The binder covers a mixed surface on the PNT domain of human Protein C-ets-2, where helices and loops present leucines among amide, acidic and basic side chains.

Target sequence: ATFSGFKKEQRRLGIPKNPWLWSEQQVCQWLLWATNEFSLVNVNLQRFGMNGQMLCNLGKERFLELAPDFVGDILWEHLEQMIKEN

Starting antibody Fv: VH: QVQLVQSGAEVKKPGASVKVSCKAFGYTFTNSFIHWVRQAPGQGLEWVGWINPKIGLTNYAQKFQGRVTMTRDTSISTAYMELSRLRSDDTAVYYCARMEKQNNYIDIWGQGTMVTVSS VL: DIQMTQSPSSVSASVGDRVTIACRASESVYSYLNWYQQRPGKAPQLLIYAASNLQSGVPSRFSGSGSGTDFTLTINSLQPEDFATYYCQQTFFGPLTFGGGTKLEIK

In silico complex, binder last:
């Protein structure tokens, strides 16, 4: 799947599999990876200046308000998948 | 015409609080972030924080954490910034500014509100 | 925090001159870099976003370039109304830090 490429990046950068454990910088690393992988435009990474606990606690509705339309849905789907797997 | 209109100048004593308002015209208030940026006399621009009016989520610069509170009233399309425990080095012009959800830049600035803190 | 350093802090130039203003980030901000113009007594106004994109209504004599840590704003035919202070701003990570500003004075 298109999301599977992140597992390789996680191992390379030492990013925990469980998003709840991510630092603010690791959240940023995820967003940079996703932006490049899916050719996303206008992602404002600073809006996600939060750690994994805060990120995971946002919920879908609040998460989608921090990103451009459609871009946010792609990011949320990936985050939700990683949360469910852990 | 899209614009942000701020409340008038304030003179405060050290230790007091100030609340600056920023009313939005000409666009859907809840579709954009409101940033607050200040500028001390003769100095550069300093980011204070942002609020997302739709969900009420805020993000503050570490320097202001614990002293600043950003709120909004969506029924009147107005954002607020309150800064407490004022000191003389808080003297500055405070700007509100719009960043649309779809963008990574500030495109509209309010006219600024001068806050003077003096004994 | 990502520190943004502008140089020069001030510059004097004549109408018609080409002026270049530099902005350096303490770590890569990729292309998450904006430029603002602030005329005396006025609020800032956006000139350039995402390093090189001209905002609607901004004269074509303004241009931006760079990526990563090193960015440049260029004014190709300086006009009297360009007398202002110019600020870069990163929007990549942490607090949205501005450069210290470059004051452009017209001789």
């Amino acid at each position: 799947a298109t999301f599977s490429g992140f597992k390789k990046e996680q191992r390379r950068l030492g990013i925990p599999k469980n998003p709840w454990l991510w630092s603010e910088q690791q959240v940023c690393q995820w967003l940079l990876w996703a932006t490049n992988e899916f050719s996303l435009v206008n992602v404002n990474l600073q809006r996600f200046g939060m750690n994994g606990q805060m990120l995971c606690n946002l919920g879908k509705e609040r998460f989608l308000e921090l990103a451009p339309d459609f871009v946010g849905d792609i990011l949320w789907e990936h985050l939700e998948q990683m949360i469910k797997e852990n | 015409q899209v614009q942000l209109v701020q409340s008038g100048a304030e003179v405060k004593k050290p230790g007091a609080s100030v609340k600056v308002s920023c009313k939005a015209f000409g666009y859907t208030f809840t579709n954009s972030f409101i940033h607050w940026v200040r500028q001390a006399p003769g100095q550069g621009l300093e980011w204070v924080g942002w609020i997302n009016p739709k969900i009420g989520l805020t993000n503050y610069a570490q320097k202001f954490q614990g002293r600043v509170t950003m709120t909004r009233d969506t029924s009147i399309s107005t954002a607020y910034m309150e800064l407490s425990r004022l000191r003389s080095d808080d003297t500055a012009v405070y700007y509100c500014a719009r960043m649309e959800k779809q963008n990574n830049y500030i495109d509209i600035w309010g006219q600024g509100t001068m806050v003077t803190v003096s004994s | 925090d990502i520190q943004m350093t502008q140089s020069p802090s001030s510059v004097s130039a004549s109408v018609g001159d080409r002026v270049t203003i530099a902005c350096r980030a303490s770590e890569s901000v990729y292309s998450y870099l904006n430029w603002y113009q602030q005329r005396p007594g006025k609020a800032p106004q956006l000139l350039i976003y995402a390093a090189s994109n001209l905002q609607s209504g901004v004269p074509s004599r303004f241009s931006g370039s760079g990526s990563g840590t090193d960015f440049t704003l260029t004014i190709n035919s300086l006009q009297p109304e360009d007398f202002a202070t110019y600020y870069c701003q990163q929007t990549f990570f942490g607090p949205l830090t501005f450069g210290g500003g470059t004051k452009l004075e017209i001789k």

Binder residues are marked HC (heavy chain) or LC (light chain) and numbered sequentially along each chain; unmarked residues belong to the target. Structures and outcomes alike are computed, with no experiment to confirm them.

## Candidate 1

How do HC N103S and LC T91V affect binding?

Prediction: Positive. The backbone hydrogen bond from HC 103 moves from R47 to N44, and LC 91, previously a glancing contact, gains one to Q46. Either mutation could be responsible, and both enter the current lead.

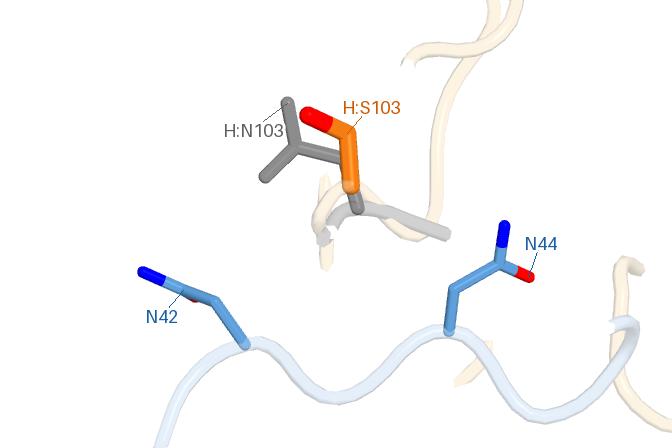
HC N103S beside target N42 and N44, with the old side chain gray, the new one orange and target residues blue. Each close-up shows one of several predicted models, with close polar atoms joined by dashes; a bond that most other predictions lack is treated as absent in the text.

## Candidate 2

In which direction do HC Q102N, LC V91Y and LC L96D push binding?

Prediction: Slightly upward. The shorter HC N102 keeps a hydrogen bond to D69, adds bonds to N42 and the D69 backbone, and meets P68. Both LC positions loosen their contact with Q46. The pose also shifts, so credit is uncertain. All three carry forward.

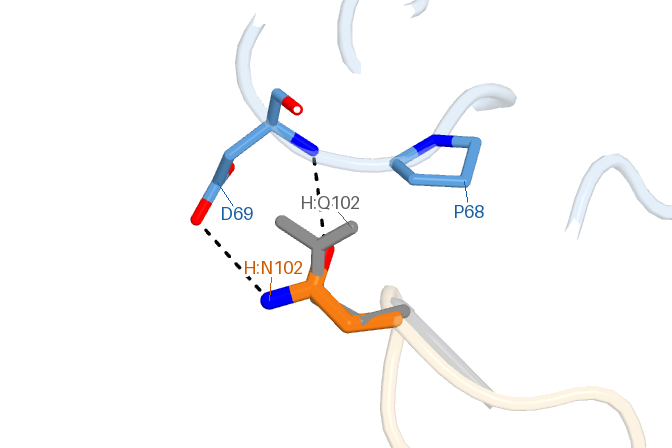
HC Q102N beside target P68 and D69.

## Candidate 3

What do HC N52I, LC Y91V and LC D96T do to binding?

Prediction: They weaken it greatly. All three positions only graze the target before and after, so their own contacts explain little. Elsewhere, HC F33, HC W47 and HC W50 lose packing against L66, Q46 and R47, respectively. The current lead stands.

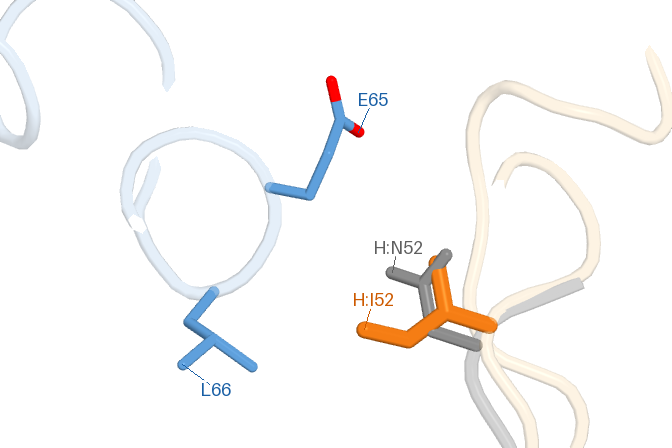
HC N52I near target E65 and L66.

## Candidate 4

Do HC L57D, HC N104T and LC F93W leave the target bound more firmly than the current lead does?

Prediction: No, about as firmly. HC D57 trades L66 packing for a salt bridge with R62, HC T104 gives up hydrogen bonds, and LC W93 leaves Q25 but reaches L45, F48 and G49. Gains and losses may cancel, and nothing is kept.

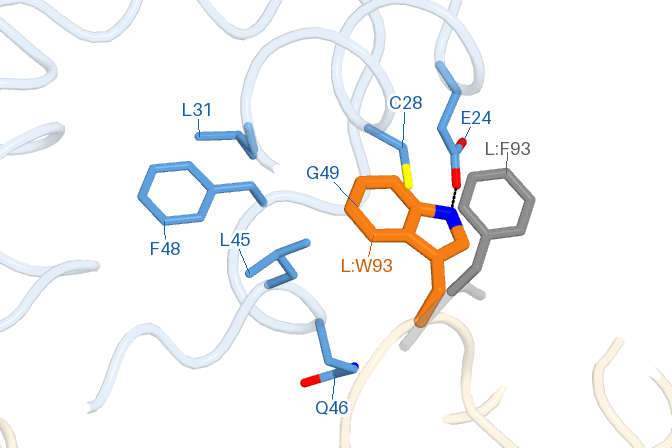
LC F93W among target E24, C28, L45, F48 and G49.

## Candidate 5

What should we expect from just HC N104T and LC F93W?

Prediction: Probably unchanged binding. The tryptophan again covers more surface than phenylalanine, while the threonine retains only packing against N42. Broader contact brings no net gain, so the current lead stays.

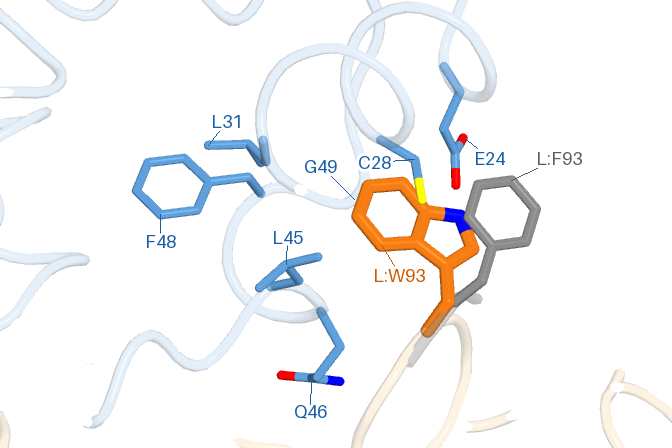
LC F93W among target E24, C28, L45, Q46 and F48.

## Candidate 6

If we swap in HC N104T alone, does the binder hold on any differently?

Prediction: Yes, slightly better. Threonine drops asparagine's hydrogen bonds to N42, V43 and N44 but still rests against N42 and N44. LC Y91 now settles against N44 and bonds backbone to backbone with Q46, perhaps because the shorter side chain makes room. This mutation is kept.

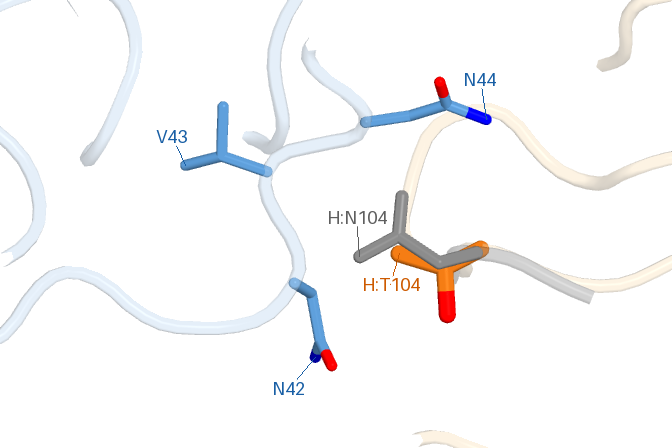
HC N104T beside target N42, V43 and N44.

## Candidate 7

What is the effect of HC N102H, HC T104Q and LC F92V on binding?

Prediction: Strongly negative. HC H102 loses the hydrogen bonds to D69, and the small LC V92 keeps L45 but misses C28 and L32. Either loss could outweigh the new bond from HC Q104 to the V43 backbone. None is kept.

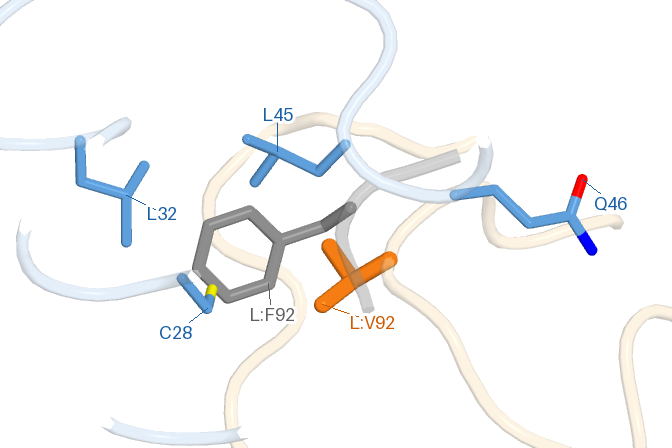
LC F92V near target C28, L32, L45 and Q46.

## Candidate 8

Which way do HC N102Q, HC T104N and LC Y91T push binding?

Prediction: Downward. HC Q102 still bonds to D69 and HC N104 regains bonds to V43 and N44, but LC T91 loses the N44 packing and the Q46 bond. Packing may matter more here than extra polar contacts. The current lead remains.

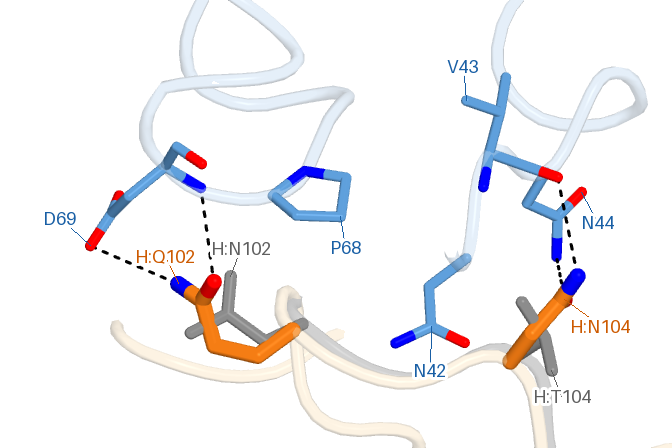
HC N102Q and HC T104N with target N42, V43, N44, P68 and D69.

## Candidate 9

What does HC S103E do to binding?

Prediction: Nothing notable; binding holds steady. Both residues bond to R47 through their backbone, which probably explains why the side chain matters little. Serine stays.

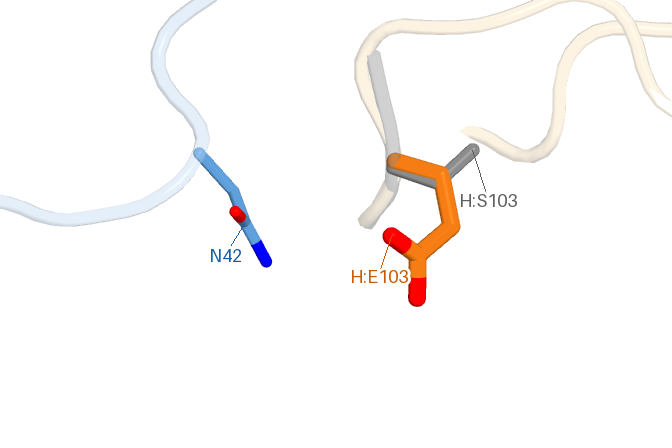
HC S103E near target N42.

## Candidate 10

Is the target held more firmly with HC P53I, HC N102Q and HC S103N?

Prediction: No, about as firmly. HC 53 has no lasting target contact in either form, HC Q102 preserves the bonds to N42 and D69, and HC N103 preserves the one to R47. The current lead is unchanged.

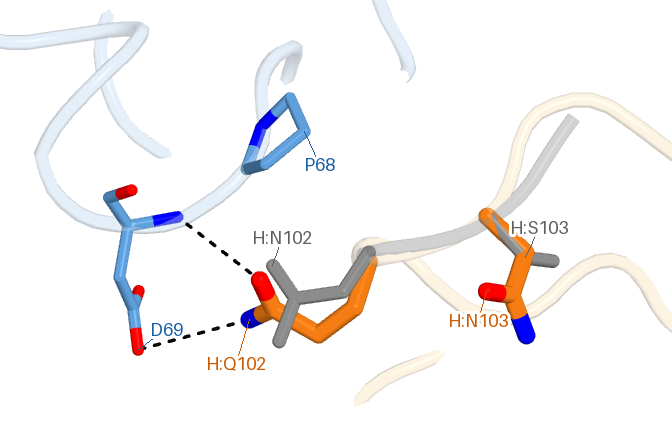
HC N102Q and HC S103N near target P68 and D69.

## Candidate 11

What is the expected outcome of HC W50S?

Prediction: Probably diminished binding. Tryptophan hydrogen-bonds to Q46 and lies against R47, whereas serine reaches neither. Candidate 9 loses that hydrogen bond at no evident cost, so the ring's packing is likely the greater loss. Tryptophan stays.

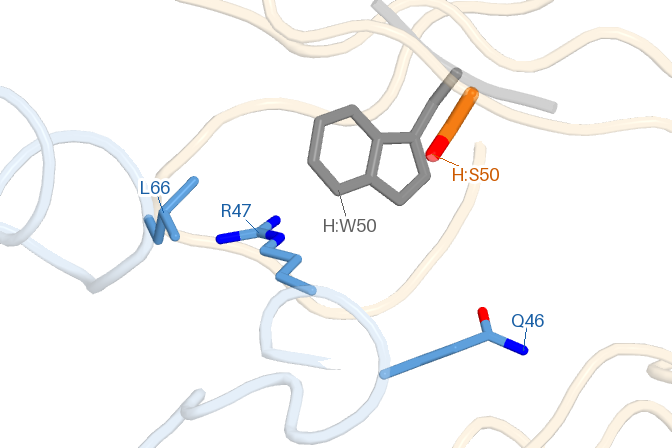
HC W50S beside target Q46, R47 and L66.

## Candidate 12

If we swap in HC N52T, does the grip change?

Prediction: Yes, it loosens. Asparagine only brushes E65, and threonine only brushes L66. The cost may be indirect, since nearby HC K54 loses its salt bridge with E65. Asparagine is retained.

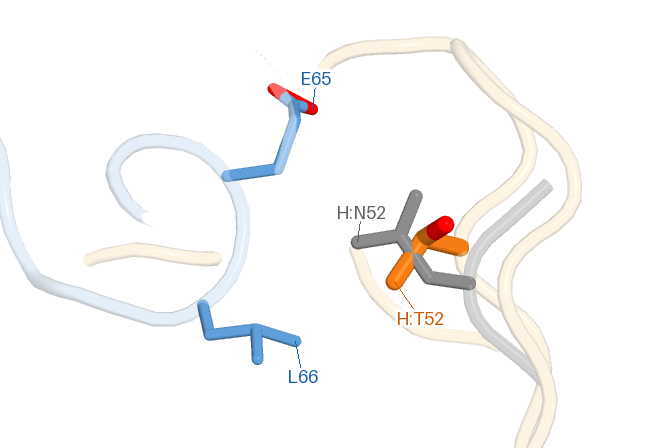
HC N52T near target E65 and L66.

## Candidate 13

What effect do HC F33D, HC N102K and LC G94L have on binding?

Prediction: Strongly negative. HC D33 exchanges packing against R47 and L66 for a salt bridge with R47. HC K102 pairs with D69 but brings its positive charge close to R47. LC L94 touches Q46 without glycine's backbone hydrogen bond. Any of these could hurt, and all are dropped.

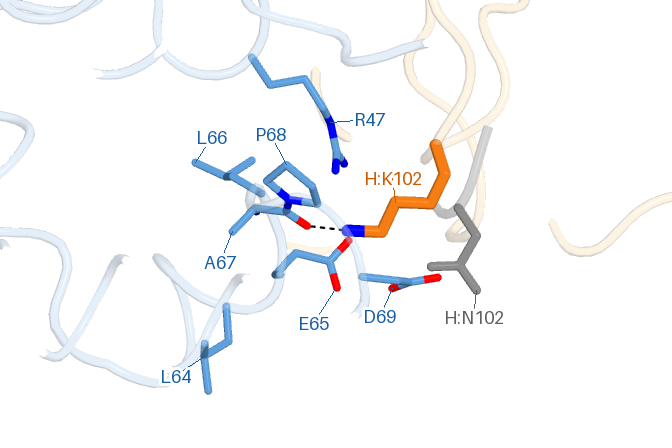
HC N102K among target R47, A67, P68 and D69.

## Candidate 14

In which direction does LC Y91S move binding?

Prediction: Sharply downward. Serine loses the packing against N44 and the backbone bond to Q46. LC Y32 also leaves L45, and LC F92 leaves C28, suggesting that the tyrosine ring braces its neighbours. Tyrosine stays.

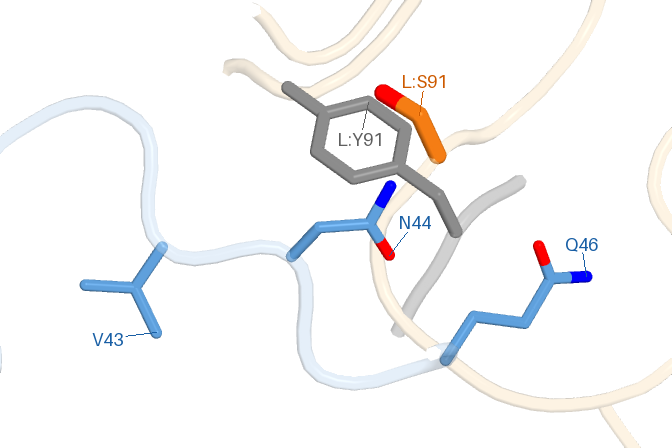
LC Y91S beside target V43, N44 and Q46.

## Candidate 15

What do HC M99E, LC N53S and LC Y91P do to binding?

Prediction: They weaken it greatly. HC E99 turns faint contacts into a hydrogen bond with N44 and a salt bridge with R47, while LC 53 remains off the interface. LC P91 loses the same contacts as the serine in candidate 14, making it the likeliest cause. None carries forward.

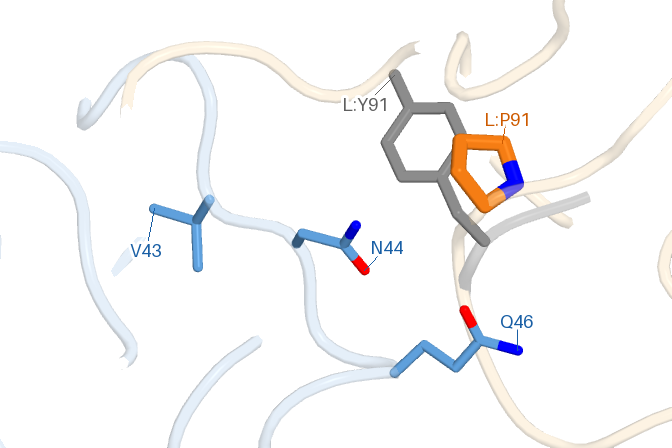
LC Y91P beside target V43, N44 and Q46.

## Candidate 16

Does HC L57F leave the target more firmly bound?

Prediction: No, slightly less firmly. Both side chains lie against L66, so the larger ring finds no new partner. HC W47 loses its contact with Q46, which may contribute. Leucine stays.

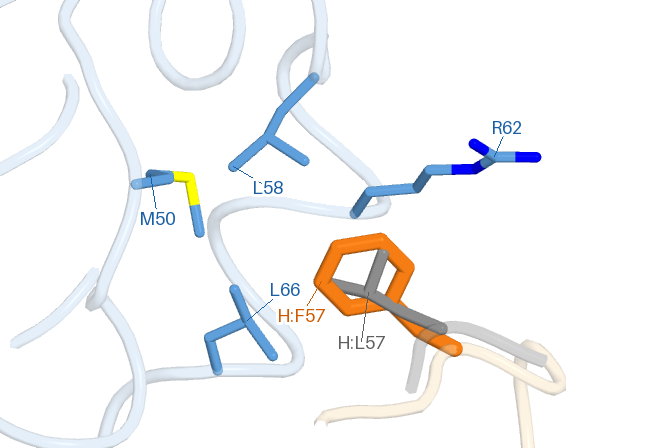
HC L57F among target M50, L58, R62 and L66.

## Candidate 17

What outcome should we expect from LC Y30W?

Prediction: Probably unchanged binding. Either aromatic ring covers L32, and the extra size apparently adds nothing. Tyrosine is retained.

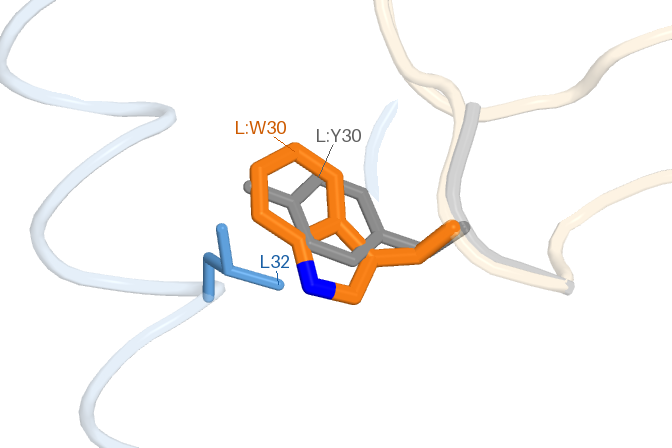
LC Y30W beside target L32.

## The resulting design

Candidate 6 is the overall best and is predicted to bind far better than the start. It carries HC Q102N, HC N103S, HC N104T, LC T91Y and LC L96D.

Final sequence: VH: QVQLVQSGAEVKKPGASVKVSCKAFGYTFTNSFIHWVRQAPGQGLEWVGWINPKIGLTNYAQKFQGRVTMTRDTSISTAYMELSRLRSDDTAVYYCARMEKNSTYIDIWGQGTMVTVSS VL: DIQMTQSPSSVSASVGDRVTIACRASESVYSYLNWYQQRPGKAPQLLIYAASNLQSGVPSRFSGSGSGTDFTLTINSLQPEDFATYYCQQYFFGPDTFGGGTKLEIK

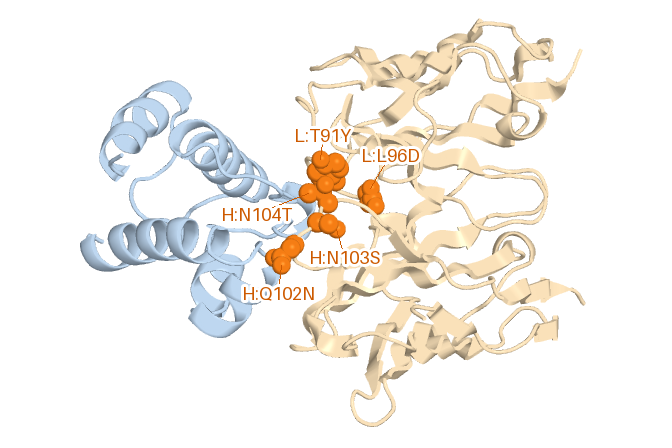
The final complex, with the target pale blue, the binder pale orange and side chains that differ from the start as orange spheres.

So what does this target want? The predictions favor aromatic side chains around its stretch from N44 to R47, most clearly at LC Y91 and HC W50. Hydrophobic contacts flank this core, with LC F92 and LC F93 around C28, tyrosine or tryptophan at LC 30 against L32, and HC F33 and HC L57 against L66.

On the polar side, they favor an amide at HC 102 facing D69, a compact threonine at HC 104 and asparagine at HC 52, while HC K54 and HC K101 pair with E65 and D69. HC 103 makes its contact through the backbone and tolerates several polar residues.

They argue against shrinking the central aromatics or placing a β-branched residue at HC 52. They also caution against giving up packing for salt bridges, since no candidate whose mutations make that trade improves predicted binding.